The surface this nanobody covered on Paenibacillus acyl carrier protein was largely helical, with a patch of hydrophobic and small side chains bordered by aspartates and glutamates. All structures and outcomes here were computed from models of the complex, not measured.

Target sequence: MNLQEFTKAFEEIVMVEEGTVQLTTELSSLDDWDSLSRASLLSVFEESFQLKVEESIVRNAATFQDIIDIVKDKLES

Starting nanobody: QVQLQESGGGLVQPGGSLRLSCAASGRISSNYNMSWFRQAPGKEREFVAVALGRRGFTFYADSVQGRFTVSRDDAKNTVYLQMNSLKPEDTAVYYCAIRFRVGGRRSVTYWGQGTQVTVSS

A model of the two together, with the target as the first chain:
Amino acid sequence: MNLQEFTKAFEEIVMVEEGTVQLTTELSSLDDWDSLSRASLLSVFEESFQLKVEESIVRNAATFQDIIDIVKDKLES
Amino acid sequence: QVQLQESGGGLVQPGGSLRLSCAASGRISSNYNMSWFRQAPGKEREFVAVALGRRGFTFYADSVQGRFTVSRDDAKNTVYLQMNSLKPEDTAVYYCAIRFRVGGRRSVTYWGQGTQVTVSS
Repeated sequence: MNLQEFTKAFEEIVMVEEGTVQLTTELSSLDDWDSLSRASLLSVFEESFQLKVEESIVRNAATFQDIIDIVKDKLES
Repeated sequence: QVQLQESGGGLVQPGGSLRLSCAASGRISSNYNMSWFRQAPGKEREFVAVALGRRGFTFYADSVQGRFTVSRDDAKNTVYLQMNSLKPEDTAVYYCAIRFRVGGRRSVTYWGQGTQVTVSS
């Protein structure tokens, strides 16, 4: 899974249109950034990247860049 | 209003299969996310699977990967969870949740009442 694919999955999780999320996007500005969306995101981490991440780590993220930083070593080119 | 009707739970032997259904009544968007969660006695509710709306992405908890499959029948407003190679550890009440936009920037989430799955010899 590359950055573009991951970003599109994230946008579907948080119920926004394709192209809405930028690296600088504040997660608090996303109305659907809640425990349900975080559970879905953790499943993407586990399935697509074989990465087990504590929910608190994603809950404490401030921007989409912070989410990318968690997985950047796993993203394909 | 939307109501979710779960069905297909029951008692099954280890190694068996069950197919859960989650049928939505009422009007829903064609762009919806559907999730399955489960809760075993004395444990916290845990994520099982999600089917994301527009791109058809599906993701699974590690504990069910390769054994469970979600699928959608949009003509019937129904999502399925096919559970194969069931283990006693899969014993839980299974809940579905649906999330979709209702207008503007608002979304709604509905939860089902749950269906019991028991895997025991």

At the start, the binder's framework residues F37 and F47 lay against target L36, A39 and S43. CDR2 covered the target helix around E12, and CDR3 reached target M15, D32 and D34. Each variant was built on and compared with the best design so far, the parent.

Upon M34A, R99D and R101K, the complex was predicted to form far less readily. No reliable pose emerged. In CDR3, R99 had formed salt bridges with target D32 and D34, so an aspartate there was probably repelled, although the edits were not separated.

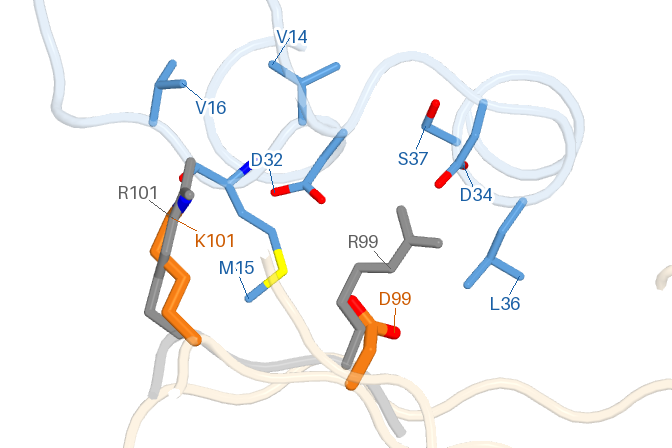
R99D and R101K near target M15, D32 and D34, with old side chains gray, new ones orange and target residues blue. Dashes in these pictures mark polar contacts in a single prediction; the text follows the consensus of the predictions, so the two can differ.

The binder bearing L52N, G53R and R105L fell far below the parent in the prediction and could not be placed with confidence. L52 in CDR2 had rested on target E12 and I13, while G53 and R105 had only grazed the surface. Losing the hydrophobic leucine or crowding the loop with arginine could have been responsible.

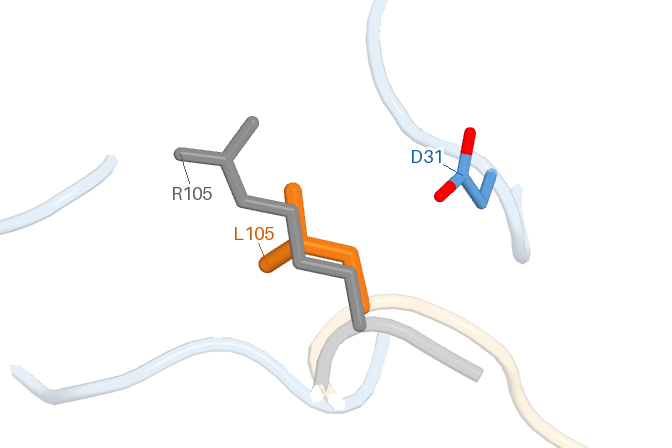
R105L beside target D31, with the variant laid onto the parent's pose.

The S35L, R54Y, R99L variant was expected to bind far worse. Its pose was uncertain, but the edits removed the charges that had paired binder R54 with target E17 and binder R99 with target D32 and D34, a likely cost on so acidic a surface.

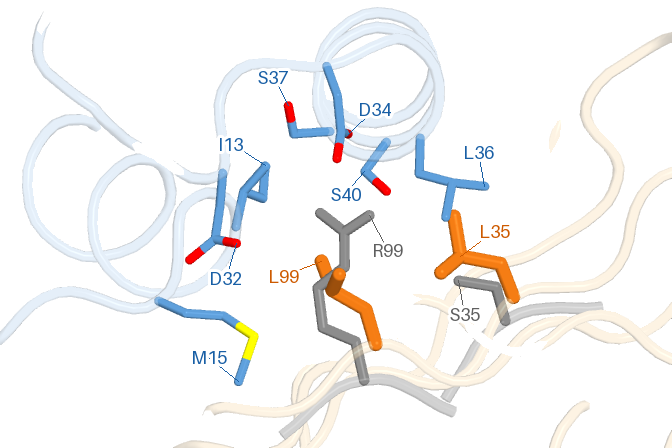
R99L and S35L near target D32, D34, L36 and S40.

With S35L, R55D and F59M, the modelled complex formed much less readily. L35 in CDR1 reached target L36, but in CDR2, D55 lost the arginine's hold on target K8 and E12. M59 kept target S43 while giving up V44 and E47, and the neighbouring framework lost backbone hydrogen bonds to target E46 and E47.

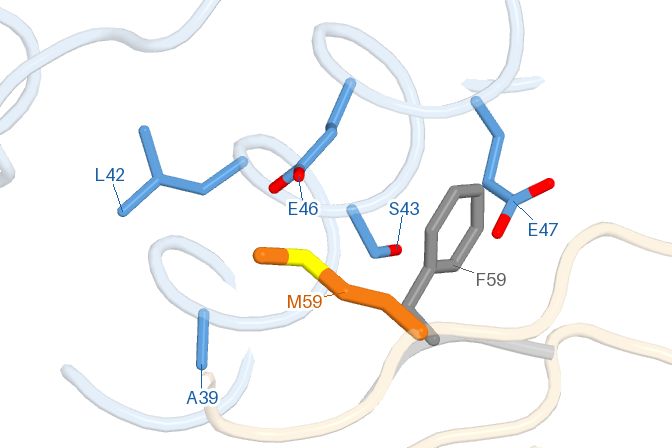
F59M near target S43, E46 and E47, with the parent laid onto the new pose.

The binder carrying V50L and S107Q was predicted to underperform the parent badly, and had no dependable pose. V50 in CDR2 had skimmed target S40 and S43, and S107 in CDR3 had hydrogen-bonded to target D32. Both replacements were larger, so crowding was a possible cause.

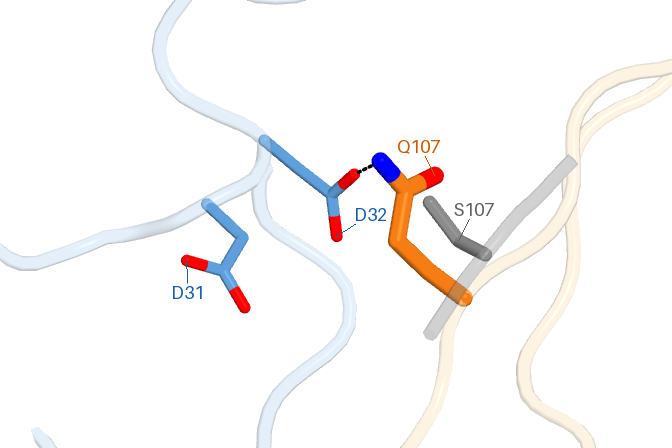
S107Q beside target D31 and D32.

The N33S, L52H variant bound far worse in the model. S33 in CDR1 lost the asparagine's hydrogen bond to the backbone of target E12, perhaps because serine was too short. The binder shifted, and H52 lay on target I13 and S40, away from E12.

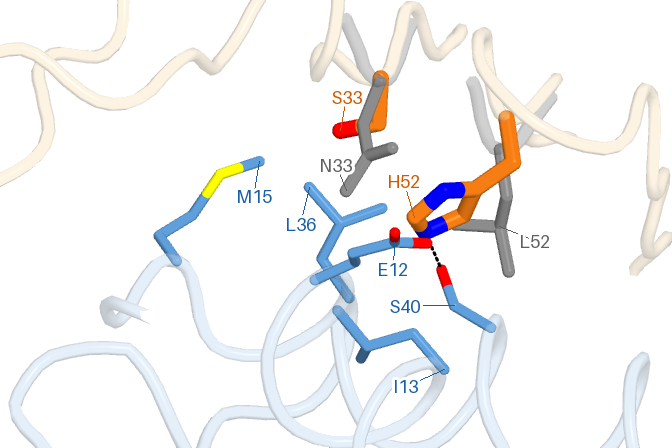
L52H and N33S near target E12, I13 and S40, with the parent laid onto the new pose.

After R54K, R55D and F59W, the complex was computed to form less readily. W59 added target M1 and S48 to its contacts, and D55 paired with target K8. However, D55 also sat near the negative charge of target E12, and K54 lost the salt bridge to target E17, which may have outweighed those gains.

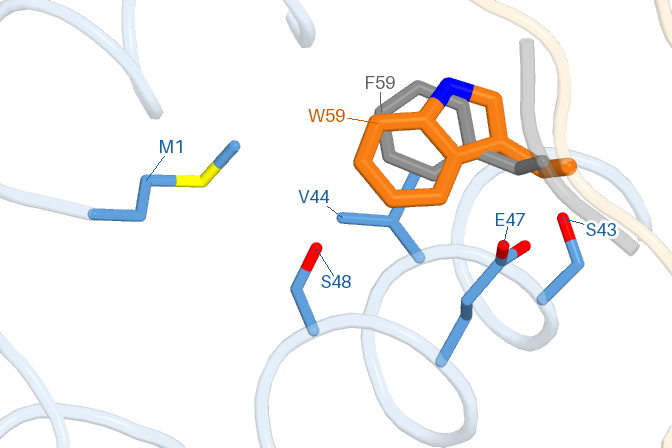
F59W among target M1, S43, V44, E47 and S48.

The binder with N33D and F57Y trailed the parent by a wide predicted margin, with no trustworthy pose. Aspartate cannot donate a side-chain hydrogen bond to the backbone of target E12 as asparagine can, though the change to F57, which had rested on target A9, may also have mattered.

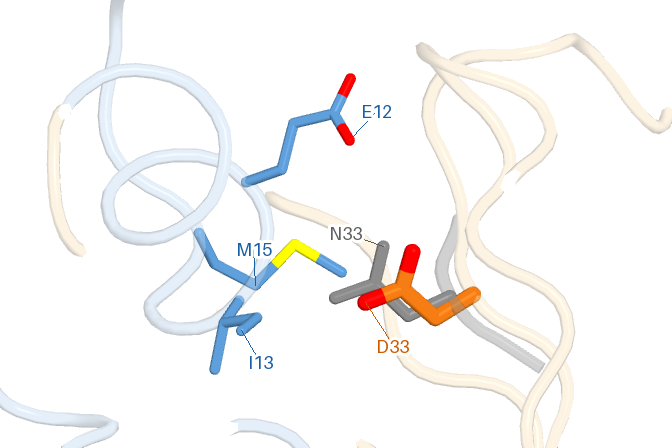
N33D near target E12, I13 and M15.

The N33E, R54G, F57Y variant was predicted to bind much more weakly. It could not be positioned reliably. Adding an acid near target E12 while removing the arginine that paired with target E17 plausibly worsened the charge match.

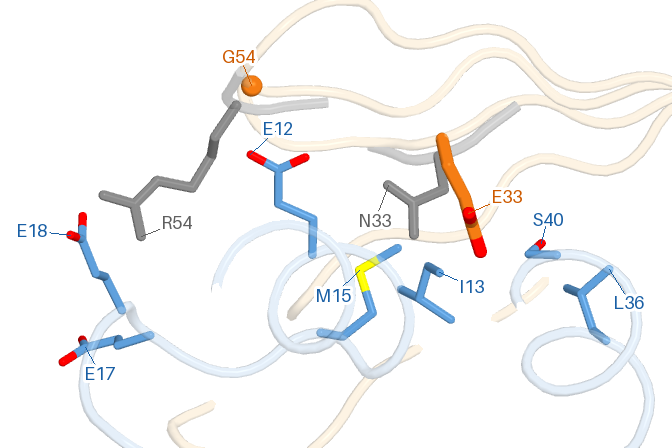
N33E and R54G near target E12, M15 and E17.

Upon M34V, F57D and T109V, the predicted complex formed more readily, and this variant became the parent. V109 in CDR3 settled against target L36, which threonine had only brushed, while binder position 34 still made no stable contact. Yet D57 sat near the like charge of target E12, and binder R55 let go of target K8 and E12, so the contacts did not readily explain the gain.

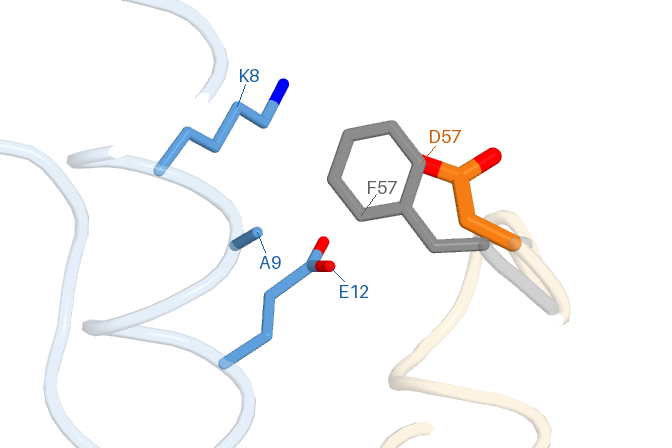
F57D beside target K8, A9 and E12.

The binder bearing S29P, R101K and V109T outperformed the parent in the model, and all three edits were carried forward. K101 kept the hydrogen bond to the backbone of target M15 and added packing on M15 and a salt bridge to target D32. Binder R99 also regained its bridge to D32. Better charge pairing may have offset the looser contact of the restored T109 with target L36; P29 stayed off the interface.

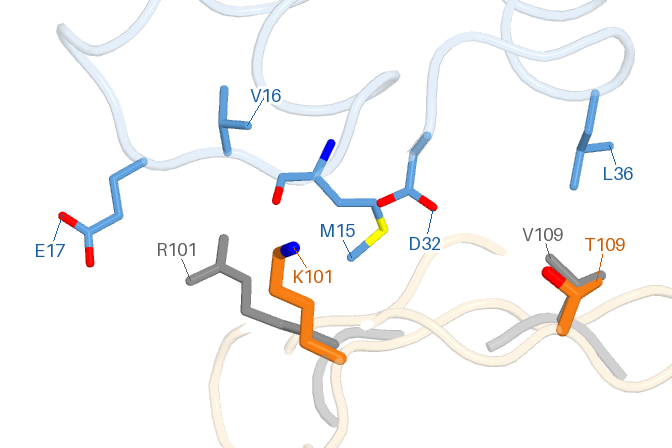
R101K and V109T near target M15, D32 and L36.

The S35D, L52F, F100P variant was expected to bind far more poorly. It docked differently, with position 52 leaving target I13 for L42 and S43. The bulkier ring, the acid near target L36 or the proline in CDR3 could each have upset the original fit.

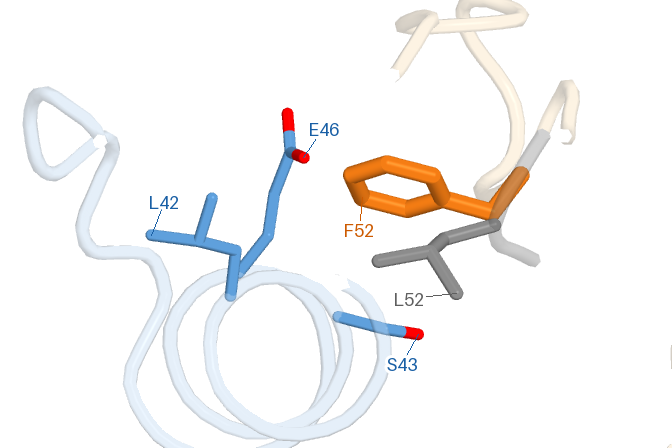
L52F near target L42, S43 and E46, with the parent laid onto the new pose.

With R105K and S107H, the computed complex formed far less readily. H107 still hydrogen-bonded to target D32 and now pressed against it, but binder K101 lost its salt bridge there, possibly displaced by the ring. K105 lost only a glancing contact with target D31.

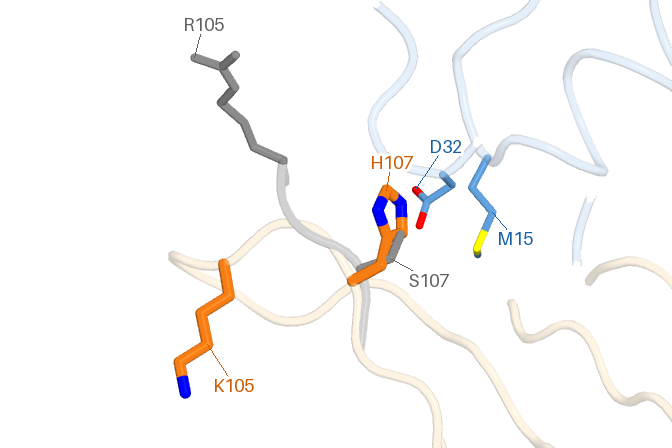
S107H and R105K near target M15 and D32.

The binder carrying S35Y, T58R and R99N was predicted to do much worse than the parent. Y35 gained contact with target L36, and R58 remained marginal. N99 kept only target M15, losing L36, the salt bridges to D32 and D34 and the hydrogen bond to S37. This again suggested that the position needed a long, positive side chain.

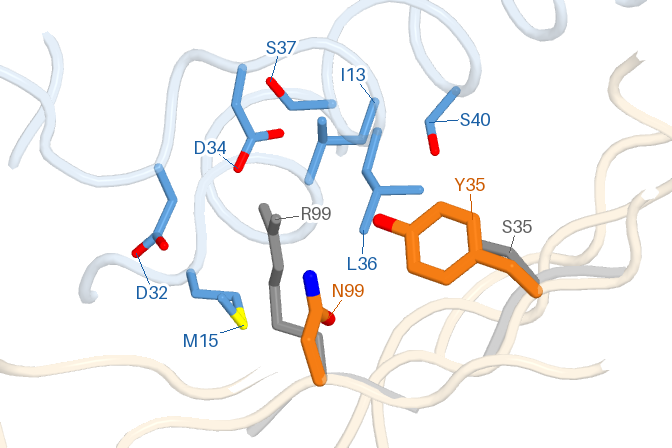
R99N and S35Y near target M15, D32, D34, L36 and S37.

The N31L, D57W variant bound better in the prediction and became the parent. W57 replaced an acid near target E12 with a broad ring lying across target E5, K8 and A9. Nearby, binder L52 gained target A9, and R54 made a backbone hydrogen bond to target E12. L31 made no lasting contact, but its contribution was not tested separately.

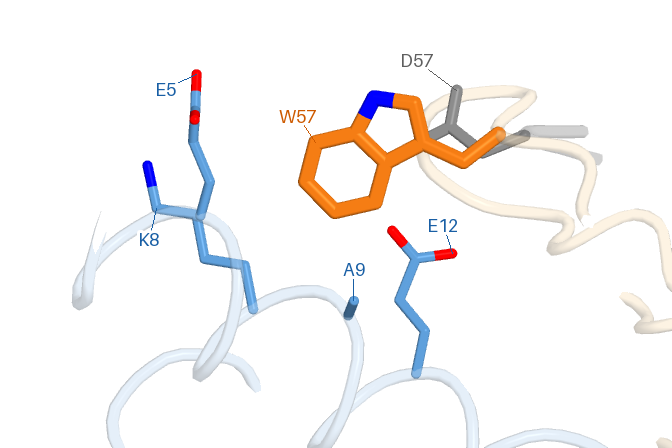
D57W against target E5, K8, A9 and E12.

Following V50T and F59L, the modelled complex formed much less readily. T50 loosened the contact with target S40. F59 had spanned target M1, S43, V44 and E47, whereas leucine reached only V44, apparently too small for that patch.

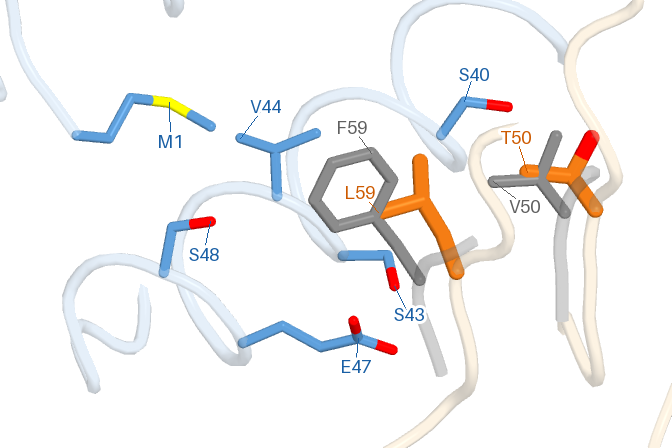
F59L and V50T near target M1, S40, S43, V44 and E47.

The binder with L52Y, K101M and R105S fell well short of the parent's predicted binding, by a large margin. Y52 held target E12 and I13 but lost A9, and binder N33 lost its hydrogen bond to target E12. M101 still lay against target M15 but had no charge to offer D32, while S105 stayed peripheral.

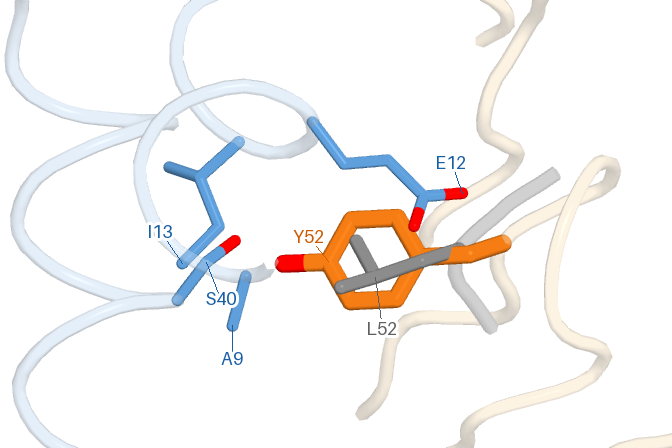
L52Y near target A9, E12, I13 and S40.

The L52H, F100W variant was computed to bind far worse. As with the earlier histidine, the pose shifted and H52 moved toward target S40, this time hydrogen-bonding to it. Binder F37 came off target L36 and A39, and W100 merely grazed target M15. The repeated shift pointed to histidine, although it was never tried alone.

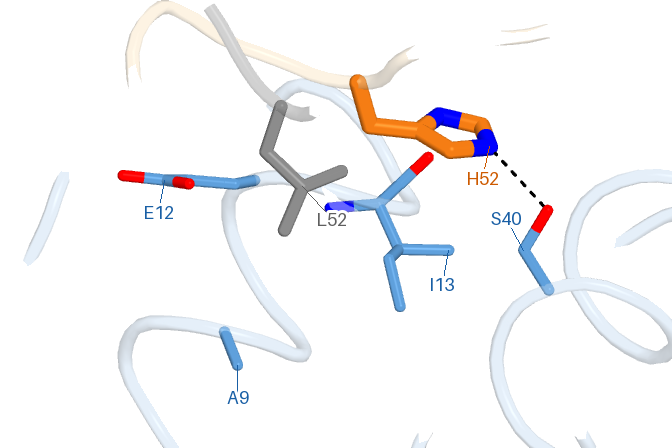
L52H near target A9, E12, I13 and S40.

Upon L52V, R55N and W57Y, the complex was predicted to form far less readily. The smaller V52 and Y57 lost target A9 and E5, respectively. N55 hydrogen-bonded to target E12 but lacked the arginine's salt bridges to E12 and E18, and binder R54 lost target E17. CDR2 seemed to need both its bulk and its charge.

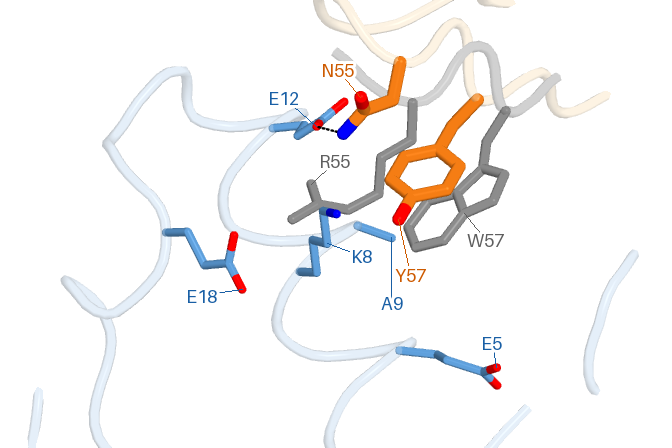
W57Y and R55N near target E5, K8, A9, E12 and E18.

The best design overall was the one reached with N31L and D57W. It differed from the start by S29P, N31L, M34V, F57W and R101K, and was predicted to bind far better, with a confidently modelled interface.

Final nanobody: QVQLQESGGGLVQPGGSLRLSCAASGRIPSLYNVSWFRQAPGKEREFVAVALGRRGWTFYADSVQGRFTVSRDDAKNTVYLQMNSLKPEDTAVYYCAIRFKVGGRRSVTYWGQGTQVTVSS

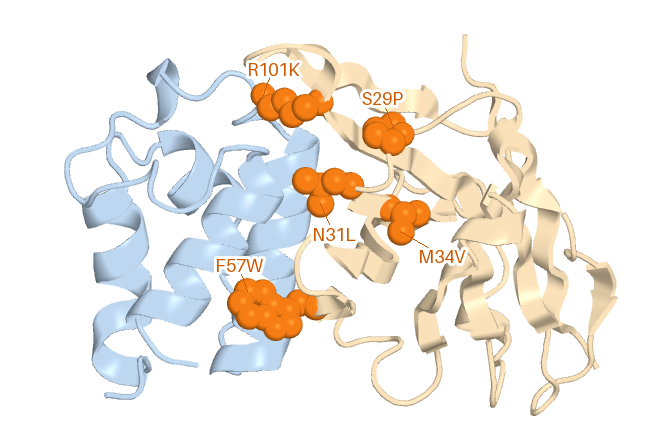
The whole final complex, with the target pale blue, the binder pale orange and side chains that differ from the start as orange spheres.

The predictions favored long, positive side chains facing the target's acidic border: binder R99 and K101 around target D32 and D34, and binder R54 and R55 around target E12, E17 and E18. On the helices they favored hydrophobic cover from binder F37, F47, V50 and L52, with broad aromatic rings at W57 and F59. Small, neutral hydrogen-bonding residues suited binder positions 33 and 107.

Because edits always came in groups, the things to avoid were inferences too. Variants fared poorly in the models when they removed the charge at binder position 99, put an acid at 33, replaced L52, enlarged 35 or 107, or gave up the ring at 59.